# Fitting an antibody to a cupredoxin surface

A surface rich in carboxylates is well solvated, and a protein that covers it must make up for the water it displaces. This is the problem posed by our target, a cupredoxin family copper-binding protein from Alphaproteobacteria. Its site mixes aspartates and a glutamate with phenylalanine, isoleucine and histidine, so one binder must accommodate both charged and nonpolar groups.

Target sequence: MAGADATAKIDNFTFEPATLTVKTGTTVTWINEDDIPHTVVATNKAFRSKALDTDDKFSFTFTTPGSYEYFCSLHPHMKATVVVQ

Starting antibody Fv: VH: DVQLQESGPSLVKPSQTLSLTCSVTGDSISKGVWSWIRKFPGNRLEYMGYVYDPDFTSYNPSLKSRISITRDTSKNQYYLDLNSVTTEDTATYYCANGGGTYWGQGTLVTVSA VL: DIVLTQSPATLSVTPGNSVSLSCRASQSVKHYLHWYQQKSHESPRLLIKYTSELLSGIPSRFSGSGSGTDFTLSINSVETEDFGMYFCQQRKGRLRTFGGGTKLEIK

Co-folded model of the target and the binder:
């Protein structure tokens, strides 16, 4: 459990951090800290959240190494990457 | 270092449009949101709204019929237009980034006949 | 709109003493409550975000606590540079709102 969990934040129309590096098997949890809805959507369609209102969370467990670019489908210029090693 | 600077008129007549410019240096306004806040006499702060991009803005409902916030990324500037002003719009106007970590100096705008 | 009520309106303190400033929300804002300082003739300065996270460069004598509807900004051993206005702001609701402020002044 410890070391296999990571958190990403959505704040000021920005995913933080812009690049998150985790080990294979890590569960990443996104929390929306903005006062407007956002989504977390992988460019390769590996994951897609519903709209996350303030304080809503979305989690995904990364089981395959690789680079996963993702974005907010409501605000397409919001982009970030999870690097799974 | 990020700096924001308001500019525009200090005196506006009732029924006219109040137009202000925020010039941003040290960061690009193409990312994040960019806000306008005002402080009335008596120290009351009011969040006016923000712009994200041309297709996405958010406005204080009490101002929604009168307010427009726009941006020009080529100039790294964003703007406040407040229509049909009254003396109750007299305030110090601030621009600030969405997180509230950088603010302009503020500009006092007086609405008077 | 979420209304934030700050108390007291004015707080007189001798430098070196500690103070607590209250902010109460009309409905839960969870931890999405922020604190600003504004000195005379200056712009607001963000001190604390998300109830208790001090911004870089803010002295450790400042701290924030609370949750839901009741929040406190504490200043341990007030210094002369701390006098001025303090505002809370919530960022949970659709519209960001500020409290009416507490003026911290020398006794």
């Amino acid at each position: 459990m410890a070391g296999a969990d990571a958190t990403a934040k959505i704040d000021n129309f920005t995913f933080e951090p812009a690049t998150l590096t985790v080990k294979t098997g890590t569960t990443v949890t996104w929390i929306n800290e903005d006062d407007i809805p956002h989504t977390v959507v992988a460019t390769n369609k590996a994951f897609r959240s519903k709209a996350l209102d303030t304080d809503d969370k979305f989690s995904f467990t990364f089981t395959t190494p690789g680079s996963y670019e993702y974005f907010c489908s409501l605000h397409p210029h919001m982009k970030a990457t999870v690097v799974v090693q | 270092d990020v700096q924001l600077q308001e500019s525009g008129p200090s005196l506006v007549k009732p029924s006219q449009t109040l137009s202000l410019t925020c010039s941003v240096t040290g960061d690009s306004i193409s990312k994040g949101v960019w806000s306008w806040i005002r402080k009335f006499p008596g120290n009351r702060l009011e969040y006016m709204g923000y712009v994200y991009d041309p297709d996405f803005t958010s406005y204080n409902p009490s101002l929604k019929s009168r307010i427009s916030i726009t941006r020009d990324t080529s100039k790294n500037q964003y703007y406040l237009d407040l229509n049909s002003v009254t003396t109750e719009d007299t305030a110090t106007y601030y621009c600030a980034n969405g997180g509230g970590t950088y603010w302009g100096q503020g500009t006092l705008v007086t609405v008077s006949a | 709109d979420i209304v934030l009520t700050q108390s007291p309106a004015t707080l007189s303190v001798t430098p070196g003493n500690s103070v607590s400033l209250s902010c109460r929300a009309s409905q839960s804002v969870k931890h999405y409550l922020h604190w600003y300082q504004q000195k005379s003739h200056e712009s607001p300065r963000l001190l604390i975000k998300y109830t208790s996270e001090l911004l870089s460069g803010i002295p450790s004598r400042f701290s924030g606590s609370g949750s839901g509807t009741d929040f406190t900004l504490s200043i341990n051993s007030v210094e002369t540079e701390d006098f001025g206005m303090y505002f809370c702001q919530q960022r949970k609701g659709r519209l960001r709102t500020f409290g009416g402020g507490t003026k911290l002044e020398i006794k």

Binder residues are labelled VH (heavy chain) or VL (light chain), and each chain is numbered sequentially rather than by an antibody scheme. Every design is compared with the parent sequence, the best one so far. All structures and binding outcomes here come from computation, not measurement.

## VH Tyr50 to Phe

Our model estimates that changing VH Tyr50 to Phe boosts binding. In CDR-H2, the tyrosine rests against target Phe13. Phenylalanine keeps that contact and adds target Ile36, which suggests that a ring without a hydroxyl suits these nonpolar neighbours better. Elsewhere, VL Tyr50 loses its hydrogen bond to target Glu33. The edit is carried forward.

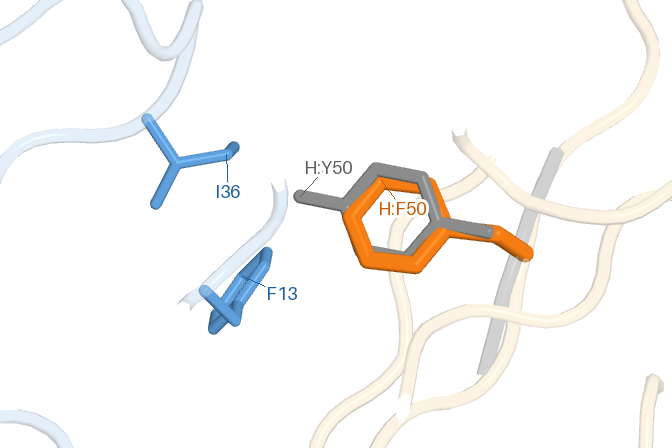
VH Tyr50 to Phe beside target Phe13 and Ile36, with the old side chain gray, the new one orange and target residues blue. Only one of the repeated predictions is pictured each time, with dashes for its possible hydrogen bonds; the description keeps to bonds found in a majority of the models.

## VL Lys30 to Pro and VL Tyr32 to Ile

Carrying VL Lys30 to Pro and VL Tyr32 to Ile, the binder is predicted to bind far worse than the parent sequence. Both original CDR-L1 residues engage target Asp55, the lysine by a salt bridge and the tyrosine by a hydrogen bond. The ring also lies against target Glu33 and Thr54. Neither new side chain can supply those polar bonds, but the design cannot be placed reliably, and the effects of the edits cannot be separated. Both are dropped.

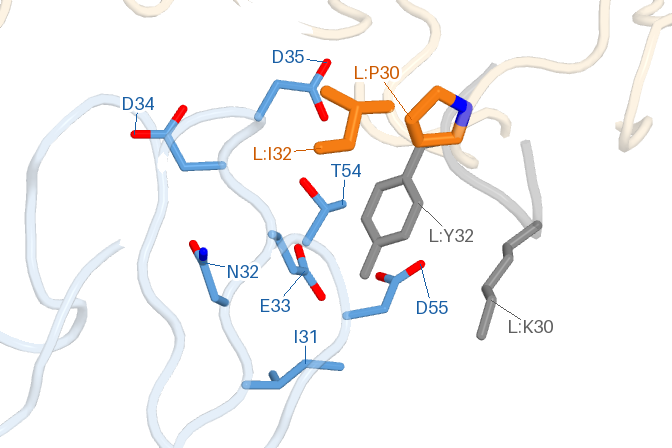
VL Lys30 to Pro and Tyr32 to Ile, with target residues including Glu33, Thr54 and Asp55.

## VH Gly98 to Val and VL Tyr32 to Ile

Set against the parent sequence, the design with VH Gly98 to Val and VL Tyr32 to Ile shows far inferior predicted binding. The glycine, in CDR-H3, only grazes target Asn12. Valine may crowd that spot, while isoleucine again removes the hydroxyl available to target Asp55. No dependable structure emerges to test either idea, and neither edit is kept.

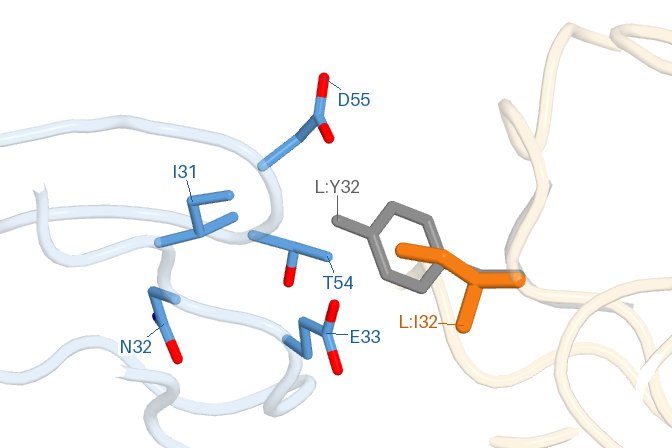
VL Tyr32 to Ile, overlaid on the earlier design's pose, near target Glu33, Thr54 and Asp55.

## VH Phe50 to Ile

The model estimates that VH Phe50 to Ile diminishes binding. Isoleucine still meets target Ile36 but loses Phe13, which both tyrosine and phenylalanine reach. Nonpolar character alone seems insufficient, and contact between the aromatic rings probably matters too. Phenylalanine stays.

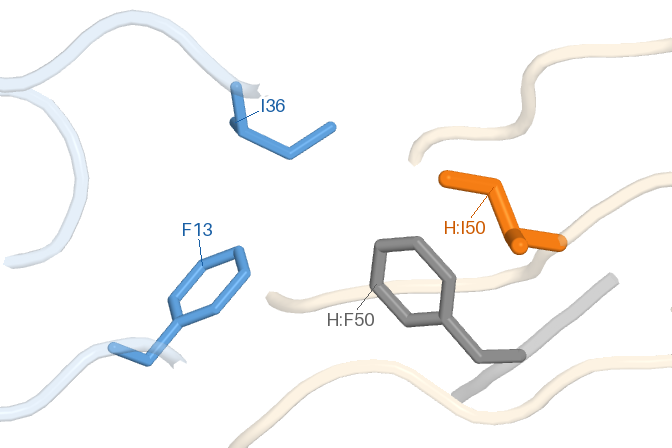
VH Phe50 to Ile beside target Phe13 and Ile36.

## VL Gly93 to His

With VL Gly93 to His, the binder is expected to bind worse than the parent sequence. This CDR-L3 glycine makes only marginal contact with target Asp35, and the placement of the histidine design is uncertain. The contacts therefore leave the loss unexplained. Glycine is retained.

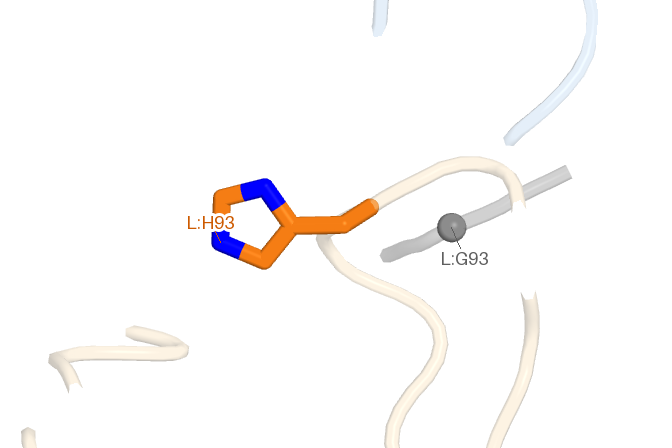
VL Gly93 to His, with no target residue near enough to draw.

## VH Phe56 to Arg

When the VH Phe56 to Arg design is compared with the parent sequence, its computed binding is inferior. The CDR-H2 phenylalanine nestles against target Phe13, Ile36 and His75, whereas arginine finds no lasting partner. VL Arg96 also loses its packing against target Asp35. A positive charge apparently cannot replace a ring on this largely nonpolar part of an acidic site, and the edit is discarded.

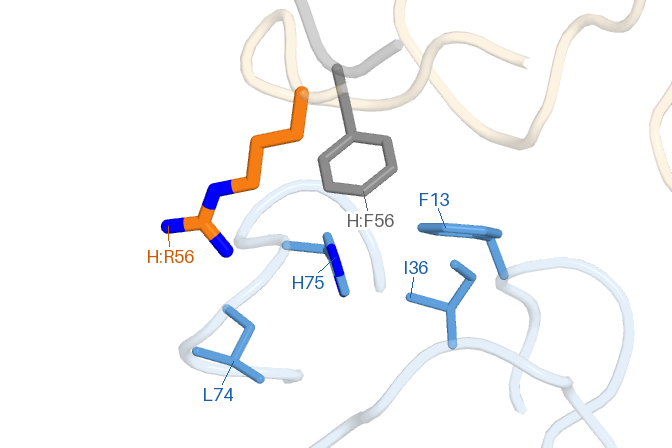
VH Phe56 to Arg among target Phe13, Ile36, Leu74 and His75.

## VL Gly93 to Ala

Our model estimates that VL Gly93 to Ala weakens binding. Alanine brushes target Asp35 just as glycine does, so the contacts offer no explanation. Since both a small and a large side chain fare worse, the loop may need a backbone shape that glycine adopts most easily. The parent sequence stands.

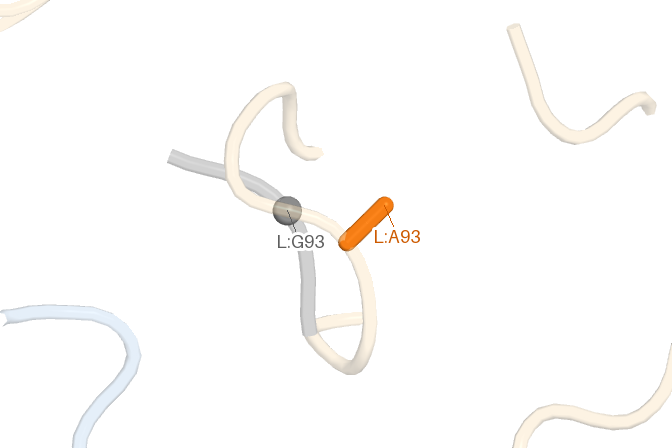
VL Gly93 to Ala, with no target residue within drawing range.

## VL Tyr32 to Phe

Carrying VL Tyr32 to Phe, the binder is predicted to bind far worse than the parent sequence. The edit removes only a hydroxyl, which points to the hydrogen bond with target Asp55 as important. The modelled complex is too uncertain to show whether the ring still meets target Glu33 and Thr54. Tyrosine stays.

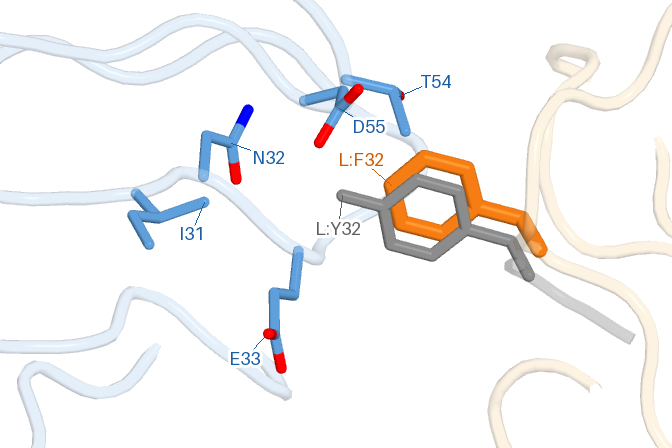
VL Tyr32 to Phe, with target residues including Glu33, Thr54 and Asp55.

## VL Arg94 to Leu and VL Arg96 to Thr

Set against the parent sequence, the design with VL Arg94 to Leu and VL Arg96 to Thr is far inferior in predicted binding. In CDR-L3, Arg94 leans on target Pro37, and Arg96 forms a salt bridge with target Asp35. Removing positive charge beside an acidic loop is a plausible cause, but there is no reliable structure, and neither edit is tested alone. Both arginines remain.

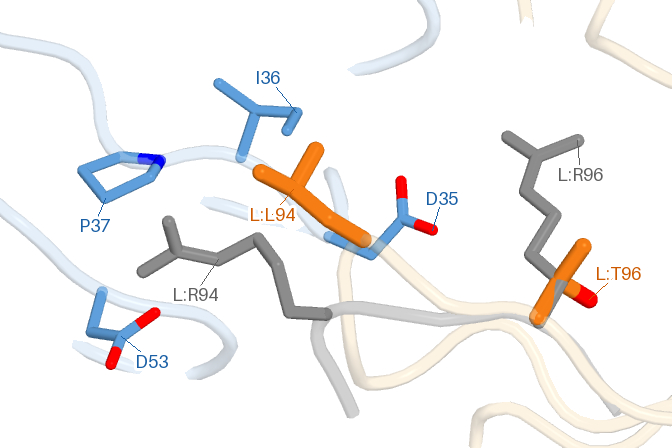
VL Arg94 to Leu and Arg96 to Thr, overlaid on the earlier design's pose, with target Asp35, Ile36, Pro37 and Asp53.

## VL Tyr50 to Thr

The model estimates that VL Tyr50 to Thr greatly diminishes binding. This CDR-L2 tyrosine hydrogen bonds to target Asp11 and lies against Glu33. Threonine also has a hydroxyl but is probably too short to do the same work, although its position cannot be established. The edit is dropped.

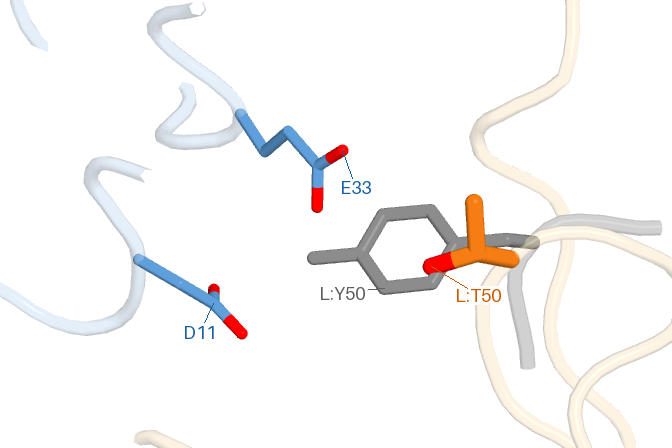
VL Tyr50 to Thr near target Asp11 and Glu33.

## VH Val33 to Asn

With VH Val33 to Asn, the binder is expected to bind better than the parent sequence. Both residues sit against target Phe13 from CDR-H1, so the contacts do not explain the gain. An amide may suit the polar surroundings of nearby target Asn12, but that is conjecture. Asparagine joins the parent sequence.

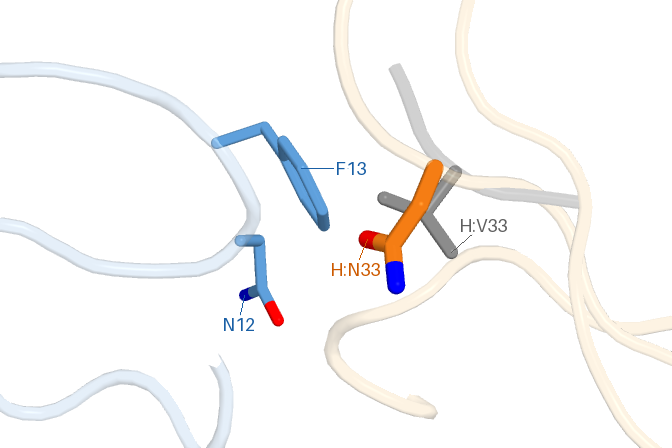
VH Val33 to Asn beside target Asn12 and Phe13.

## VL Tyr32 to Phe, with VH Asn33 present

Compared with the updated parent sequence, the VL Tyr32 to Phe design shows inferior computed binding. This time the structure is interpretable: the ring still meets target Glu33, Thr54 and Asp55, but the hydrogen bond to Asp55 is gone. This strengthens the inference that the hydroxyl itself contributes. Tyrosine is again retained.

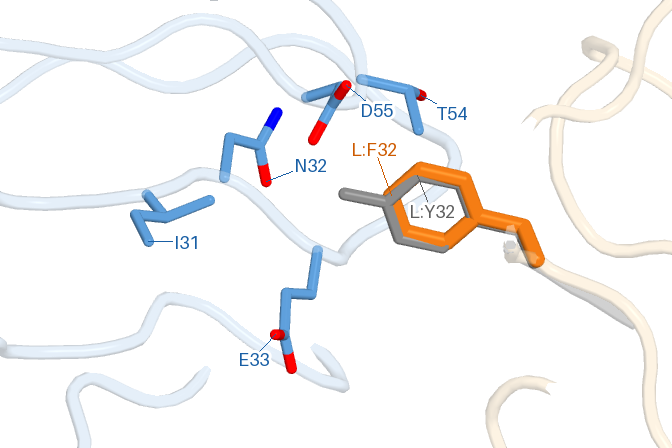
VL Tyr32 to Phe among target Ile31, Asn32, Glu33, Thr54 and Asp55.

## VH Asn33 to Ser

Our model estimates that VH Asn33 to Ser reduces binding. Serine keeps the contact with target Phe13 and adds hydrogen bonding to target Asn12, partly through backbone atoms, so the contacts do not account for the loss. In general, a new hydrogen bond need not repay the cost of taking its partners out of water. Asparagine stays.

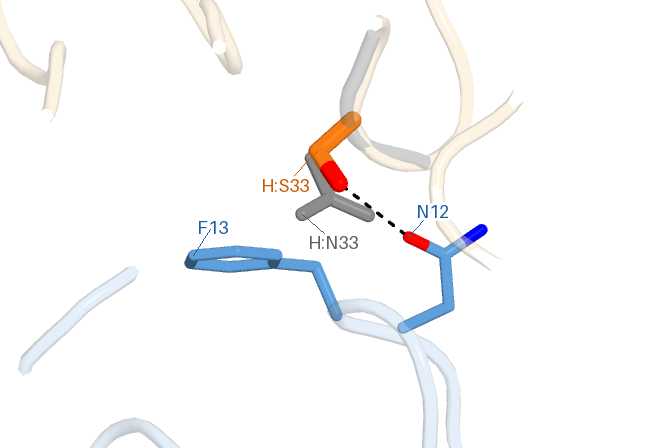
VH Asn33 to Ser beside target Asn12 and Phe13.

## VL Lys92 to Tyr

Carrying VL Lys92 to Tyr, the binder is predicted to bind better than the parent sequence. The CDR-L3 lysine touches target Thr54 without forming a salt bridge, and tyrosine has the same partner. A broad, less flexible ring may cover the threonine more effectively, though the unchanged contact does not establish this. The edit is carried forward.

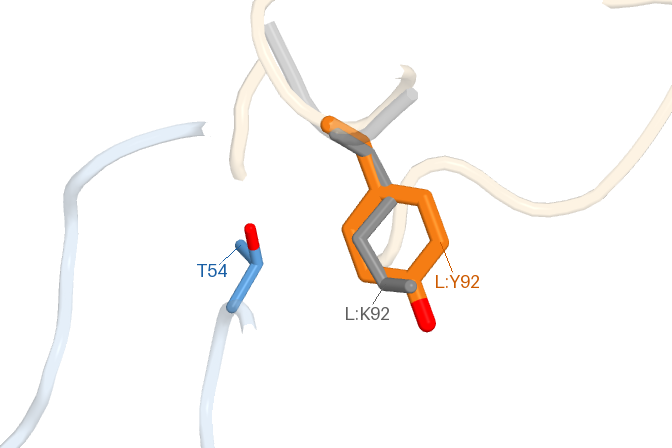
VL Lys92 to Tyr next to target Thr54.

## VH Gly98 to Ser

Set against the parent sequence, the VH Gly98 to Ser design is inferior in modelled binding. Serine, like glycine, only skims target Asn12, and VL Tyr92 gains a backbone hydrogen bond to target Thr54. Neither observation explains the decline. CDR-H3 may favor glycine's small size or backbone freedom, which would also fit the earlier valine design. Glycine is kept.

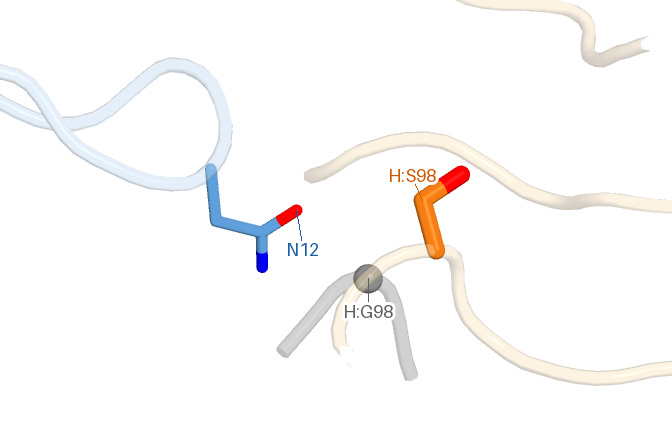
VH Gly98 to Ser near target Asn12.

## VL His31 to Arg and VL Arg91 to Lys

The model estimates that VL His31 to Arg together with VL Arg91 to Lys boosts binding. In CDR-L1, histidine scarcely reaches target Asp55, whereas arginine lies along target Glu33 and forms a salt bridge with it. In CDR-L3, Arg91 has only glancing contact with target Asp35 and Thr54. Lysine instead forms salt bridges with target Asp11 and Asp34, hydrogen bonds to Asn12 and rests against Asp35.

The compact ammonium group of lysine may fit among these residues where a broad guanidinium does not. Both edits are kept, but neither can be credited alone.

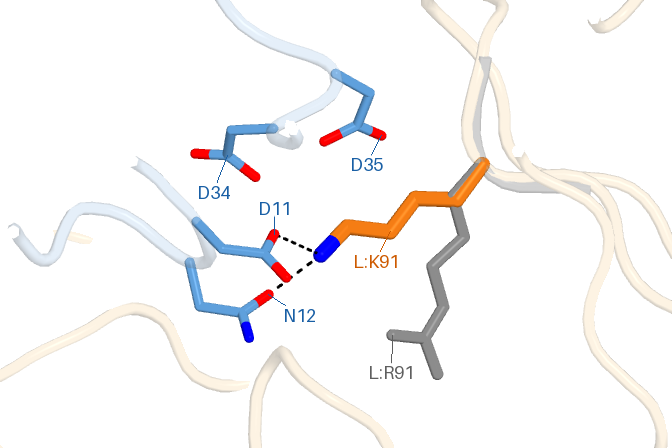
VL Arg91 to Lys among target Asp11, Asn12, Asp34 and Asp35.

## The accumulated edits

The best design combines VH Val33 to Asn and Tyr50 to Phe with VL His31 to Arg, Arg91 to Lys and Lys92 to Tyr. It is predicted to bind far better than the starting antibody, and its interface is modelled with confidence.

Final sequence: VH: DVQLQESGPSLVKPSQTLSLTCSVTGDSISKGNWSWIRKFPGNRLEYMGFVYDPDFTSYNPSLKSRISITRDTSKNQYYLDLNSVTTEDTATYYCANGGGTYWGQGTLVTVSA VL: DIVLTQSPATLSVTPGNSVSLSCRASQSVKRYLHWYQQKSHESPRLLIKYTSELLSGIPSRFSGSGSGTDFTLSINSVETEDFGMYFCQQKYGRLRTFGGGTKLEIK

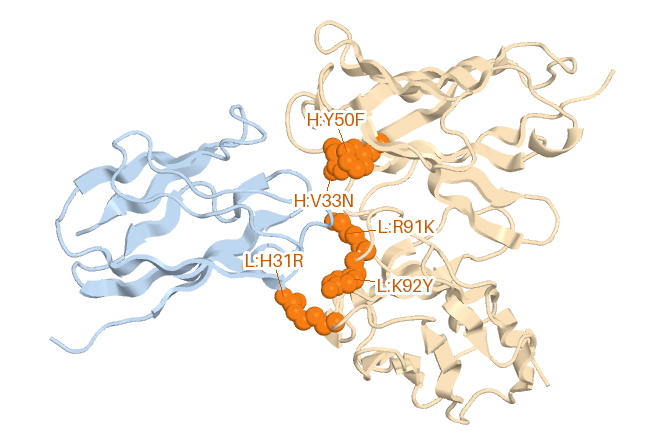
The whole final complex, with the target pale blue, the binder pale orange and side chains that differ from the start as orange spheres.

## What this target asks of a binder

The predictions favor aromatic rings over the patch formed by target Phe13, Ile36 and His75. VH Phe50, Tyr52 and Phe56 supply them, although Tyr52 is never varied. At the edge of this patch, VH Asn33 meets target Asn12 and Phe13 in the final model and is preferred to valine or serine.

Across the acidic region, the predictions favor positive side chains that reach a carboxylate. VL Lys30 pairs with target Asp55, VL Arg31 with Glu33, VL Lys91 with Asp11 and Asp34, VL Arg94 with Asp53, and VL Arg96 with Asp35. These positions are edited only in pairs, so their individual worth is uncertain. Tyrosines complete the surface: VL Tyr32 hydrogen bonds to target Asp55, VL Tyr50 to target Asp11 and, in the final model, Glu33, while VL Tyr92 covers target Thr54.

The predictions argue against removing the hydroxyl of VL Tyr32, replacing the ring at position 50 of either chain with a short branched side chain, putting arginine at VH position 56, or adding side chains to VH Gly98 and VL Gly93.